Designing an antibody Fv against ribonuclease VapC

The target is ribonuclease VapC from a Candidatus Woesearchaeota archaeon, possibly a single domain of it. The site consists mostly of loops, bordered by helices.

Target sequence: MILTLDTSILIDLEQAIPETIEKLKRLSELHHSPAHITFISYFEFYFGITGRSPKNYQKAYEFLQKFPVLQPTKRTAEILAKIKKEHEQKGQTLPLADLLIVSQVQEHNLLLVTKDKDFQIFDYIPKVIL

Starting Fv: VH: QVQLKESGPGLVAPSQSLSITCTVSGLSLDDYYVNWVRQPPGKGLEWLGMILDEEYISYNSTLKSRLSISKDNSKSQIFLKMNSLQTIDDARYYCVRTSQVLFGLDYWGQGTLVTVSA VL: QAVVTQESALTTSPGETVTLTCRSSTGFDPLFFFPNWVQEKPDHLFTGLIGATSNRLPGVPARFSGSLIGDKAALTITGAQTEDEAIYFCALIYNNQTVFGGGTKLTVL

Structure prediction before any mutation:
Amino acid sequence: MILTLDTSILIDLEQAIPETIEKLKRLSELHHSPAHITFISYFEFYFGITGRSPKNYQKAYEFLQKFPVLQPTKRTAEILAKIKKEHEQKGQTLPLADLLIVSQVQEHNLLLVTKDKDFQIFDYIPKVIL
Amino acid sequence: QVQLKESGPGLVAPSQSLSITCTVSGLSLDDYYVNWVRQPPGKGLEWLGMILDEEYISYNSTLKSRLSISKDNSKSQIFLKMNSLQTIDDARYYCVRTSQVLFGLDYWGQGTLVTVSA
Amino acid sequence: QAVVTQESALTTSPGETVTLTCRSSTGFDPLFFFPNWVQEKPDHLFTGLIGATSNRLPGVPARFSGSLIGDKAALTITGAQTEDEAIYFCALIYNNQTVFGGGTKLTVL
Repeated sequence: MILTLDTSILIDLEQAIPETIEKLKRLSELHHSPAHITFISYFEFYFGITGRSPKNYQKAYEFLQKFPVLQPTKRTAEILAKIKKEHEQKGQTLPLADLLIVSQVQEHNLLLVTKDKDFQIFDYIPKVIL
Repeated sequence: QVQLKESGPGLVAPSQSLSITCTVSGLSLDDYYVNWVRQPPGKGLEWLGMILDEEYISYNSTLKSRLSISKDNSKSQIFLKMNSLQTIDDARYYCVRTSQVLFGLDYWGQGTLVTVSA
Repeated sequence: QAVVTQESALTTSPGETVTLTCRSSTGFDPLFFFPNWVQEKPDHLFTGLIGATSNRLPGVPARFSGSLIGDKAALTITGAQTEDEAIYFCALIYNNQTVFGGGTKLTVL
């Protein structure tokens, strides 16, 4: 399965958190797979670095460029609309950013790697919560 | 049926510019990169760059100053321009499709031979 | 820029299993590098085999598989056939760059 990382994982990787690095290496080896990031995860990380000093911004920006970004498509939007309606019918109002992540994960049959336990609600997608 | 076809000048004088057109049929390119790759005679492959759209272009970092890639969606055409050609640029030039997810080099053109006359 | 290294030549026999490898001079991080495998046959006939390390492209025979072995990307042909005699290129995609290896000439005798 091809991995995709959310912002919580990207932050840990940038900070060189040893536990997260080791877990991701094992996942990449287990799945024989590199990682993408979703469009929204790129936005969230990029937004978080725009206030840094020029040197620290450049370093973080170069790190962020190491990952290919999955661009949203018309198909992404159709899946997003379907998922949003299904959760609303269950009385669940979920953040649009999380739904967009899930939409790209489902669209491309990815394995989501995250530290956010809120993704447990999405039982229809493959995921690893660290 | 997906087909990519390169059309180029064949012969180019030293120090002149190369322009090659890749015409794509049988596929929308909305979710696909088109790559430019070359193979000098008797040698291996060299990646030149890739384009998803006019906002998402990457170039081989060692050749970037001589390269320009662009796209015309209305004609399903991708363009390569290379400046300041020398005999070391003799090669067969290919356009190649890849997806955003796998980056698999799945559809290749037949290539167009470019010779820089001394 | 990274140098991608492959075996220059390998020889196998029909029915044997053979493994080709691909290494980067700057190191190989399995999380960041997207290894791809391409077959070249006469006359300049290129066919994509593997994308994203281990993913067989459509129409590629099941005897071709991609994996990671230590710090290398690998292409394995399980039960090689005479038509598998070809040149095999590794392409590593990293940091918005693609770098090809020098290619491995596989002979099937």

Every structure and binding outcome here comes from computation, and none from measurement. Numbering is sequential along each chain, with antibody residues marked VH or VL. Each mutant is built on the running best, initially the starting Fv, and compared with it.

Carrying VL p.Pro30Val, p.Thr53Phe and p.Asn55Asp, the predicted complex appears far less stable than the running best. Originally, the VL Pro30 backbone hydrogen-bonds to target Ser28, while VL Thr53 and Asn55 rest against target His32 and Ile2. The mutant cannot be placed reliably. A freer loop, extra bulk or a charge beside isoleucine could each be responsible.

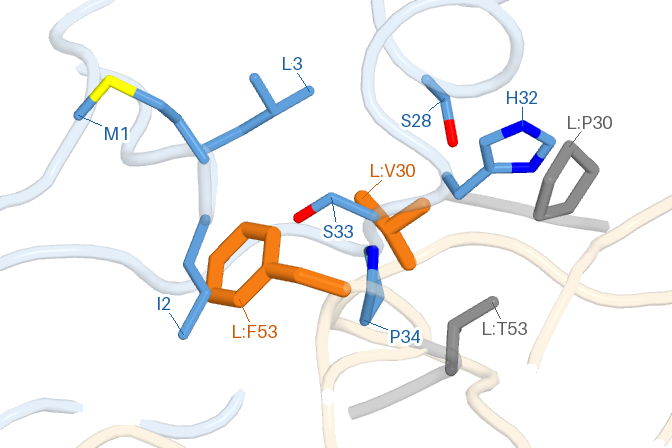
VL p.Thr53Phe and p.Pro30Val overlaid on the earlier pose near target Ser28 and His32, with old side chains gray, new ones orange and target residues blue. Only one of the repeated predictions is pictured each time, with dashes for its possible hydrogen bonds; the text follows the consensus of the predictions, so the two can differ.

The binder bearing VH p.Gln100Trp with VL p.Phe34Gln and p.Thr53Gln is predicted to underperform the running best badly. VH Gln100 lies against target Gln71 and hydrogen-bonds to its backbone, and VL Phe34 covers target Pro34, Ala35, His36 and Pro68. Exchanging a slim amide for a bulky ring, and a ring for an amide, plausibly suits neither surface. No dependable pose emerges.

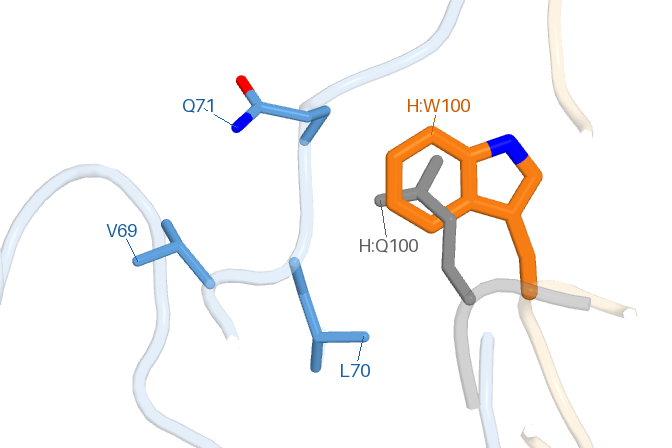
VH p.Gln100Trp overlaid on the earlier pose beside target Val69, Leu70 and Gln71.

The variant with VH p.Tyr56Gln and VL p.Pro30Asp sharply reduces predicted affinity. It removes a ring that leans on target Gln71 and a proline that may hold CDR-L1 in shape at target Ser28. Aspartate could also be unwelcome near target Glu29, but the binding geometry is too uncertain to tell.

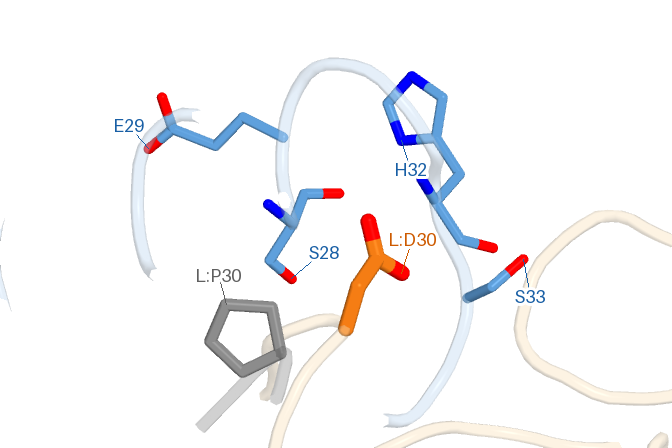
VL p.Pro30Asp with target Ser28, Glu29, His32 and Ser33.

For VH p.Asp31Tyr and p.Phe103Gln with VL p.Asn95Leu, the computed verdict is strongly detrimental. Beforehand, VH Asp31 meets target Thr73, VH Phe103 lies on target His36 and Pro68, and VL Asn95 only grazes the target. The mutant finds no settled position. Histidine and proline rings pair well with aromatic faces, making the lost phenylalanine a reasonable suspect.

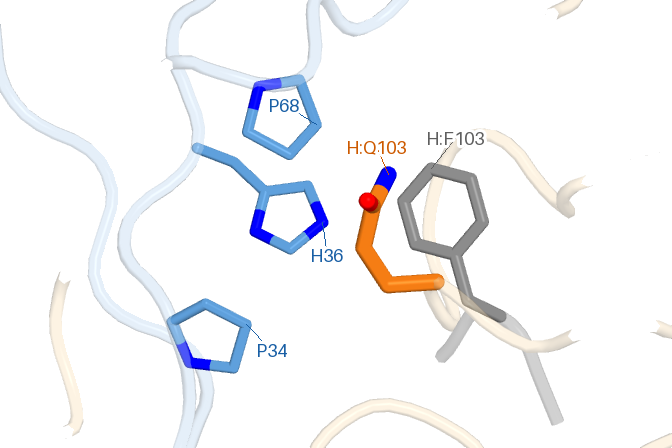
VH p.Phe103Gln with target Pro34, His36 and Pro68.

With VL p.Leu31Gly and p.Phe34Ile, the modelled complex appears much less stable. VL Leu31 nestles against target Leu24 and Ala35 and shares a backbone hydrogen bond with the latter. Glycine removes that nonpolar side chain and loosens the loop, while isoleucine lacks the flat face of VL Phe34. Either may explain why no trustworthy pose remains.

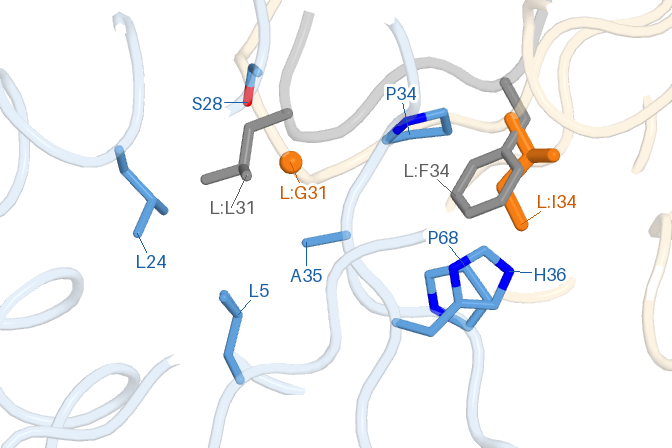
VL p.Leu31Gly and p.Phe34Ile with target Leu24, Pro34, Ala35, His36 and Pro68.

The binder bearing VH p.Tyr56Ile and VL p.Phe34Leu falls far behind the running best in prediction. VL Leu34 still reaches target Pro34 and Pro68 but misses Ala35 and His36, suggesting that hydrophobicity alone cannot replace the ring. VH Ile56 also lacks the contact with target Gln71, and VL Leu68 stops packing against target His32, so the blame may be shared.

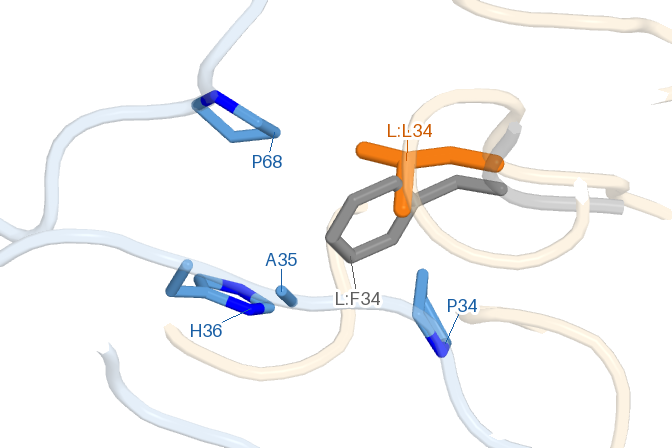
VL p.Phe34Leu with target Pro34, Ala35, His36 and Pro68.

The variant with VH p.Val101Ile and VL p.Tyr94Gly greatly lowers expected affinity. VH Val101 hydrogen-bonds through its backbone to target His36 and touches target His108, where a larger residue might crowd. Glycine deletes the VL Tyr94 ring that lies against target Lys66. The mutant's placement is unresolved.

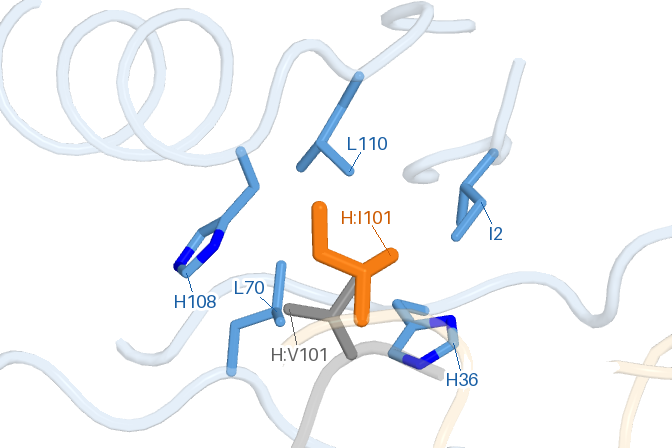
VH p.Val101Ile with target His36, Leu70 and His108.

For VH p.Gln100Ile with VL p.Phe32Met, the predicted verdict is heavily detrimental. The isoleucine side chain cannot hydrogen-bond to the target Gln71 backbone, and flexible methionine replaces a ring resting on target Lys66 and Phe67. Without a credible pose, their effects cannot be separated.

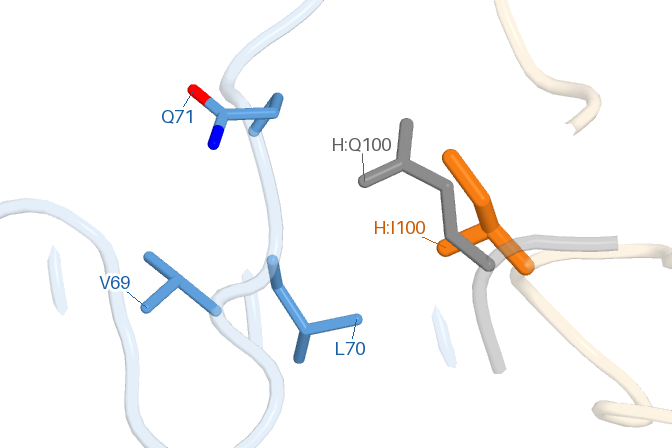
VH p.Gln100Ile overlaid on the earlier pose beside target Val69, Leu70 and Gln71.

Carrying VH p.Glu55Gly and p.Phe103Pro with VL p.Thr98Trp, the computed complex appears plainly less stable. VH position 55 and VL position 98 make no lasting target contact before or after. VH Pro103 merely brushes target His36 and no longer covers Pro68. Although VH Gln100 gains contact with target Leu70, VL Phe34 loses target Ala35, and VL Thr53 and Ser54 lose target His32. The missing ring may help seat the wider interface.

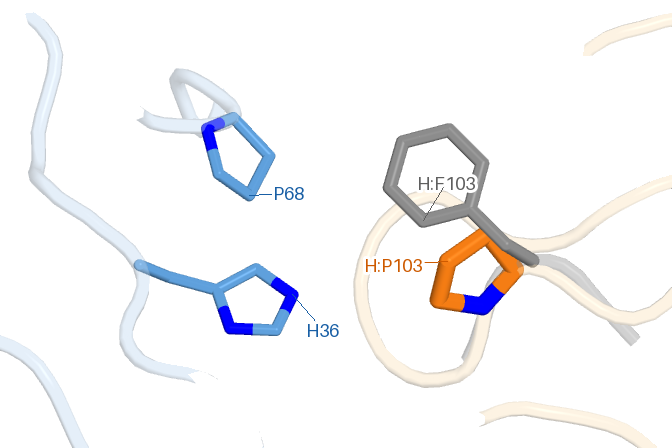
VH p.Phe103Pro with target His36 and Pro68.

The binder bearing VH p.Gln100Met and p.Phe103Met is predicted to perform far below the running best. Methionine offers neither an amide for the target Gln71 backbone nor a flat face for target His36 and Pro68. The pose becomes uncertain, suggesting that CDR-H3 needs more than roughly matching side-chain size.

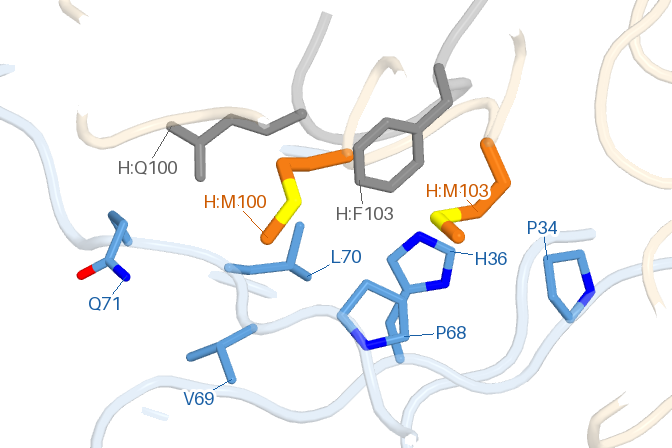
VH p.Gln100Met and p.Phe103Met with target His36, Pro68, Leu70 and Gln71.

The variant with VL p.Phe34Asn, p.Tyr94Trp and p.Asn95Ile cuts predicted affinity steeply. Small, polar asparagine is unlikely to span the target patch from Pro34 to Pro68 as phenylalanine does. The larger ring beside target Lys66 and its newly nonpolar neighbour may contribute too, but no clear arrangement is found.

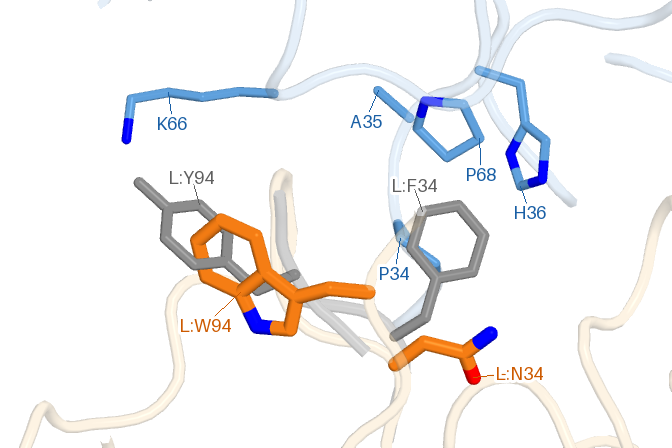
VL p.Phe34Asn and p.Tyr94Trp with target Pro34, His36, Lys66 and Pro68.

For VL p.Pro30Ile and p.Phe34Glu, the modelled verdict is severely detrimental. Isoleucine relaxes the backbone that meets target Ser28, and glutamate brings a charge to a largely nonpolar patch, where shedding water would be costly. These remain inferences, since the mutant docks without conviction.

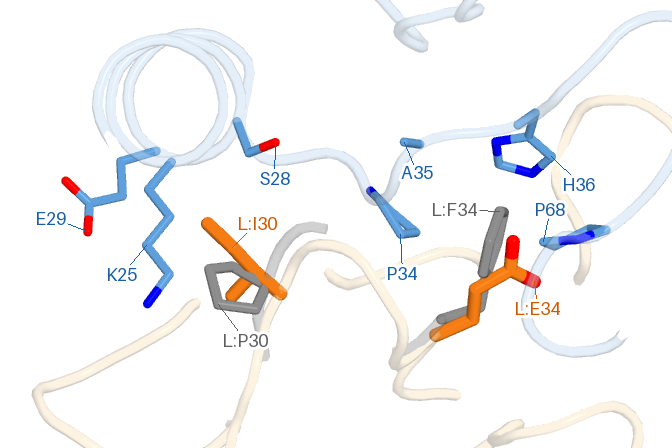
VL p.Phe34Glu and p.Pro30Ile with target Ser28, Pro34, His36 and Pro68.

With VH p.Leu52Asn and p.Tyr56Gln plus VL p.Ile93Tyr, the predicted complex appears plainly more stable, and this mutant becomes the running best. VH Leu52 had grazed target Gln71 and VH Tyr56 had rested on it, but neither replacement holds a contact. VL Tyr93 now lightly touches target Pro68, and VH Gln100 gains packing against target Leu70. These small shifts do not clearly explain the gain. The VH Tyr56 ring is evidently dispensable here, which makes VL p.Pro30Asp the likelier cause of the earlier loss with VH p.Tyr56Gln.

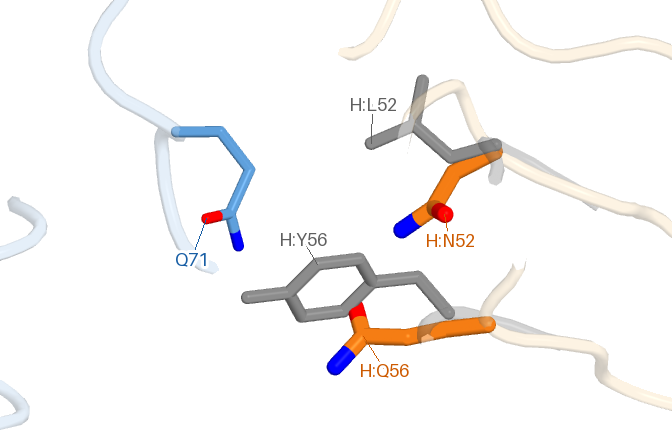
VH p.Tyr56Gln and p.Leu52Asn with target Gln71.

The binder bearing VL p.Phe32Pro and p.Asn55Tyr is predicted to plainly outperform the running best, and replaces it. Where VL Asn55 only touched target Ile2, tyrosine lies against target Met1 and Ile2 and hydrogen-bonds to their backbones and to target Ser33. A ring with a polar tip suits this mixed surface. VL Pro32 keeps the contacts with target Lys66 and Phe67, so that position need not be aromatic.

Elsewhere, VL Ser54 and Tyr94 gain packing on target His32 and Lys66, and VH Asp31 no longer sits near the like-charged target Glu107, although VL Leu31 loses a backbone hydrogen bond to target Ser28. The tyrosine offers the most visible explanation, but neither substitution is tested alone.

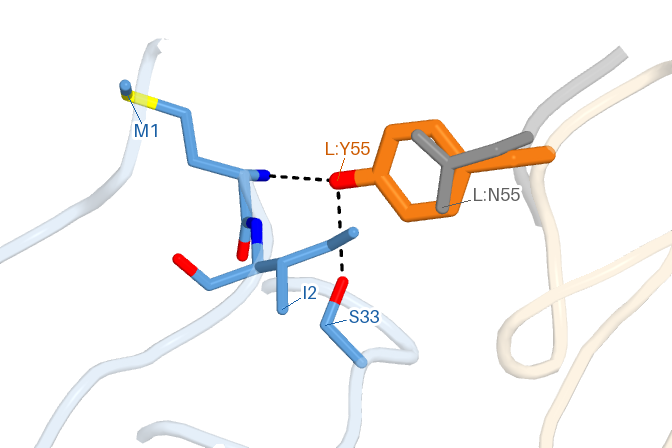
VL p.Asn55Tyr with target Met1, Ile2 and Ser33.

The variant with VH p.Val34Met and p.Glu54Asp lowers computed affinity drastically. Neither position has a steady target contact before or after, yet VH Gln100 loses its packing on target Leu70 and Gln71 and its hydrogen bond to the Gln71 backbone. The effect seems indirect, perhaps through altered support for CDR-H3.

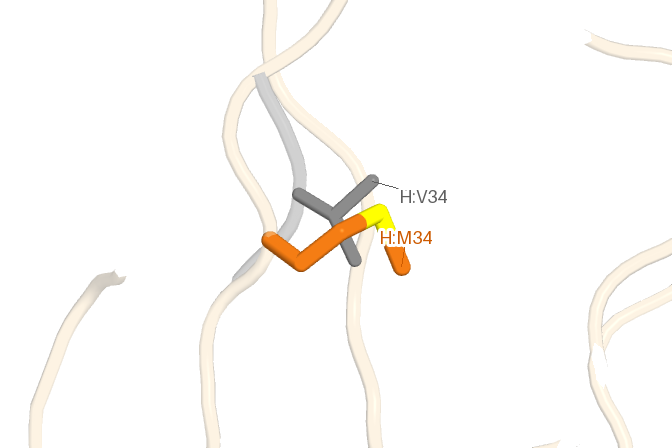
VH p.Val34Met, with no target residue near enough to draw.

For VH p.Phe103Val with VL p.Phe33Leu, the predicted verdict is strongly detrimental. Valine is probably too short to cover target His36 and Pro68. VL Phe33 only skims target Pro34, though it may help shape its loop. The mutant has no reliable pose.

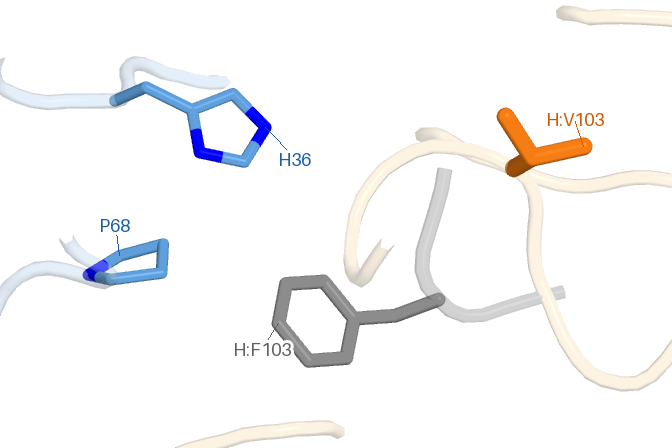
VH p.Phe103Val overlaid on the earlier pose beside target His36 and Pro68.

The overall best carries VH p.Leu52Asn and p.Tyr56Gln with VL p.Phe32Pro, p.Asn55Tyr and p.Ile93Tyr. It is predicted to be far better than the start, with a confidently modelled interface.

Final Fv: VH: QVQLKESGPGLVAPSQSLSITCTVSGLSLDDYYVNWVRQPPGKGLEWLGMINDEEQISYNSTLKSRLSISKDNSKSQIFLKMNSLQTIDDARYYCVRTSQVLFGLDYWGQGTLVTVSA VL: QAVVTQESALTTSPGETVTLTCRSSTGFDPLPFFPNWVQEKPDHLFTGLIGATSYRLPGVPARFSGSLIGDKAALTITGAQTEDEAIYFCALYYNNQTVFGGGTKLTVL

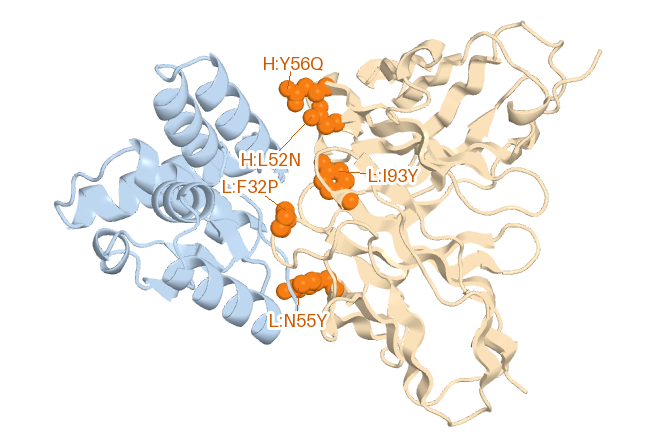
The final complex, with the target pale blue, the Fv pale orange and side chains that differ from the start as orange spheres.

The predictions favor phenylalanines at VL 34 and VH 103 over the target patch around His36 and Pro68, glutamine at VH 100 against the target Gln71 backbone, and tyrosine at VL 55 by the target's amino terminus. Around these, the favored design keeps compact VH Val101 at target His36 and His108, rigid VL Pro30 at Ser28, nonpolar VL Leu31 at Leu24 and Ala35, and VL Pro32 and Tyr94 at Lys66. VL Thr53, Ser54, Ser67 and Leu68 surround target His32.

The predictions argue against replacing the central phenylalanines with aliphatic, polar or charged residues, removing the VH Gln100 amide or VL Pro30, and assuming that positions away from the target are free to change. Because every mutant combines substitutions, each of these preferences is an inference.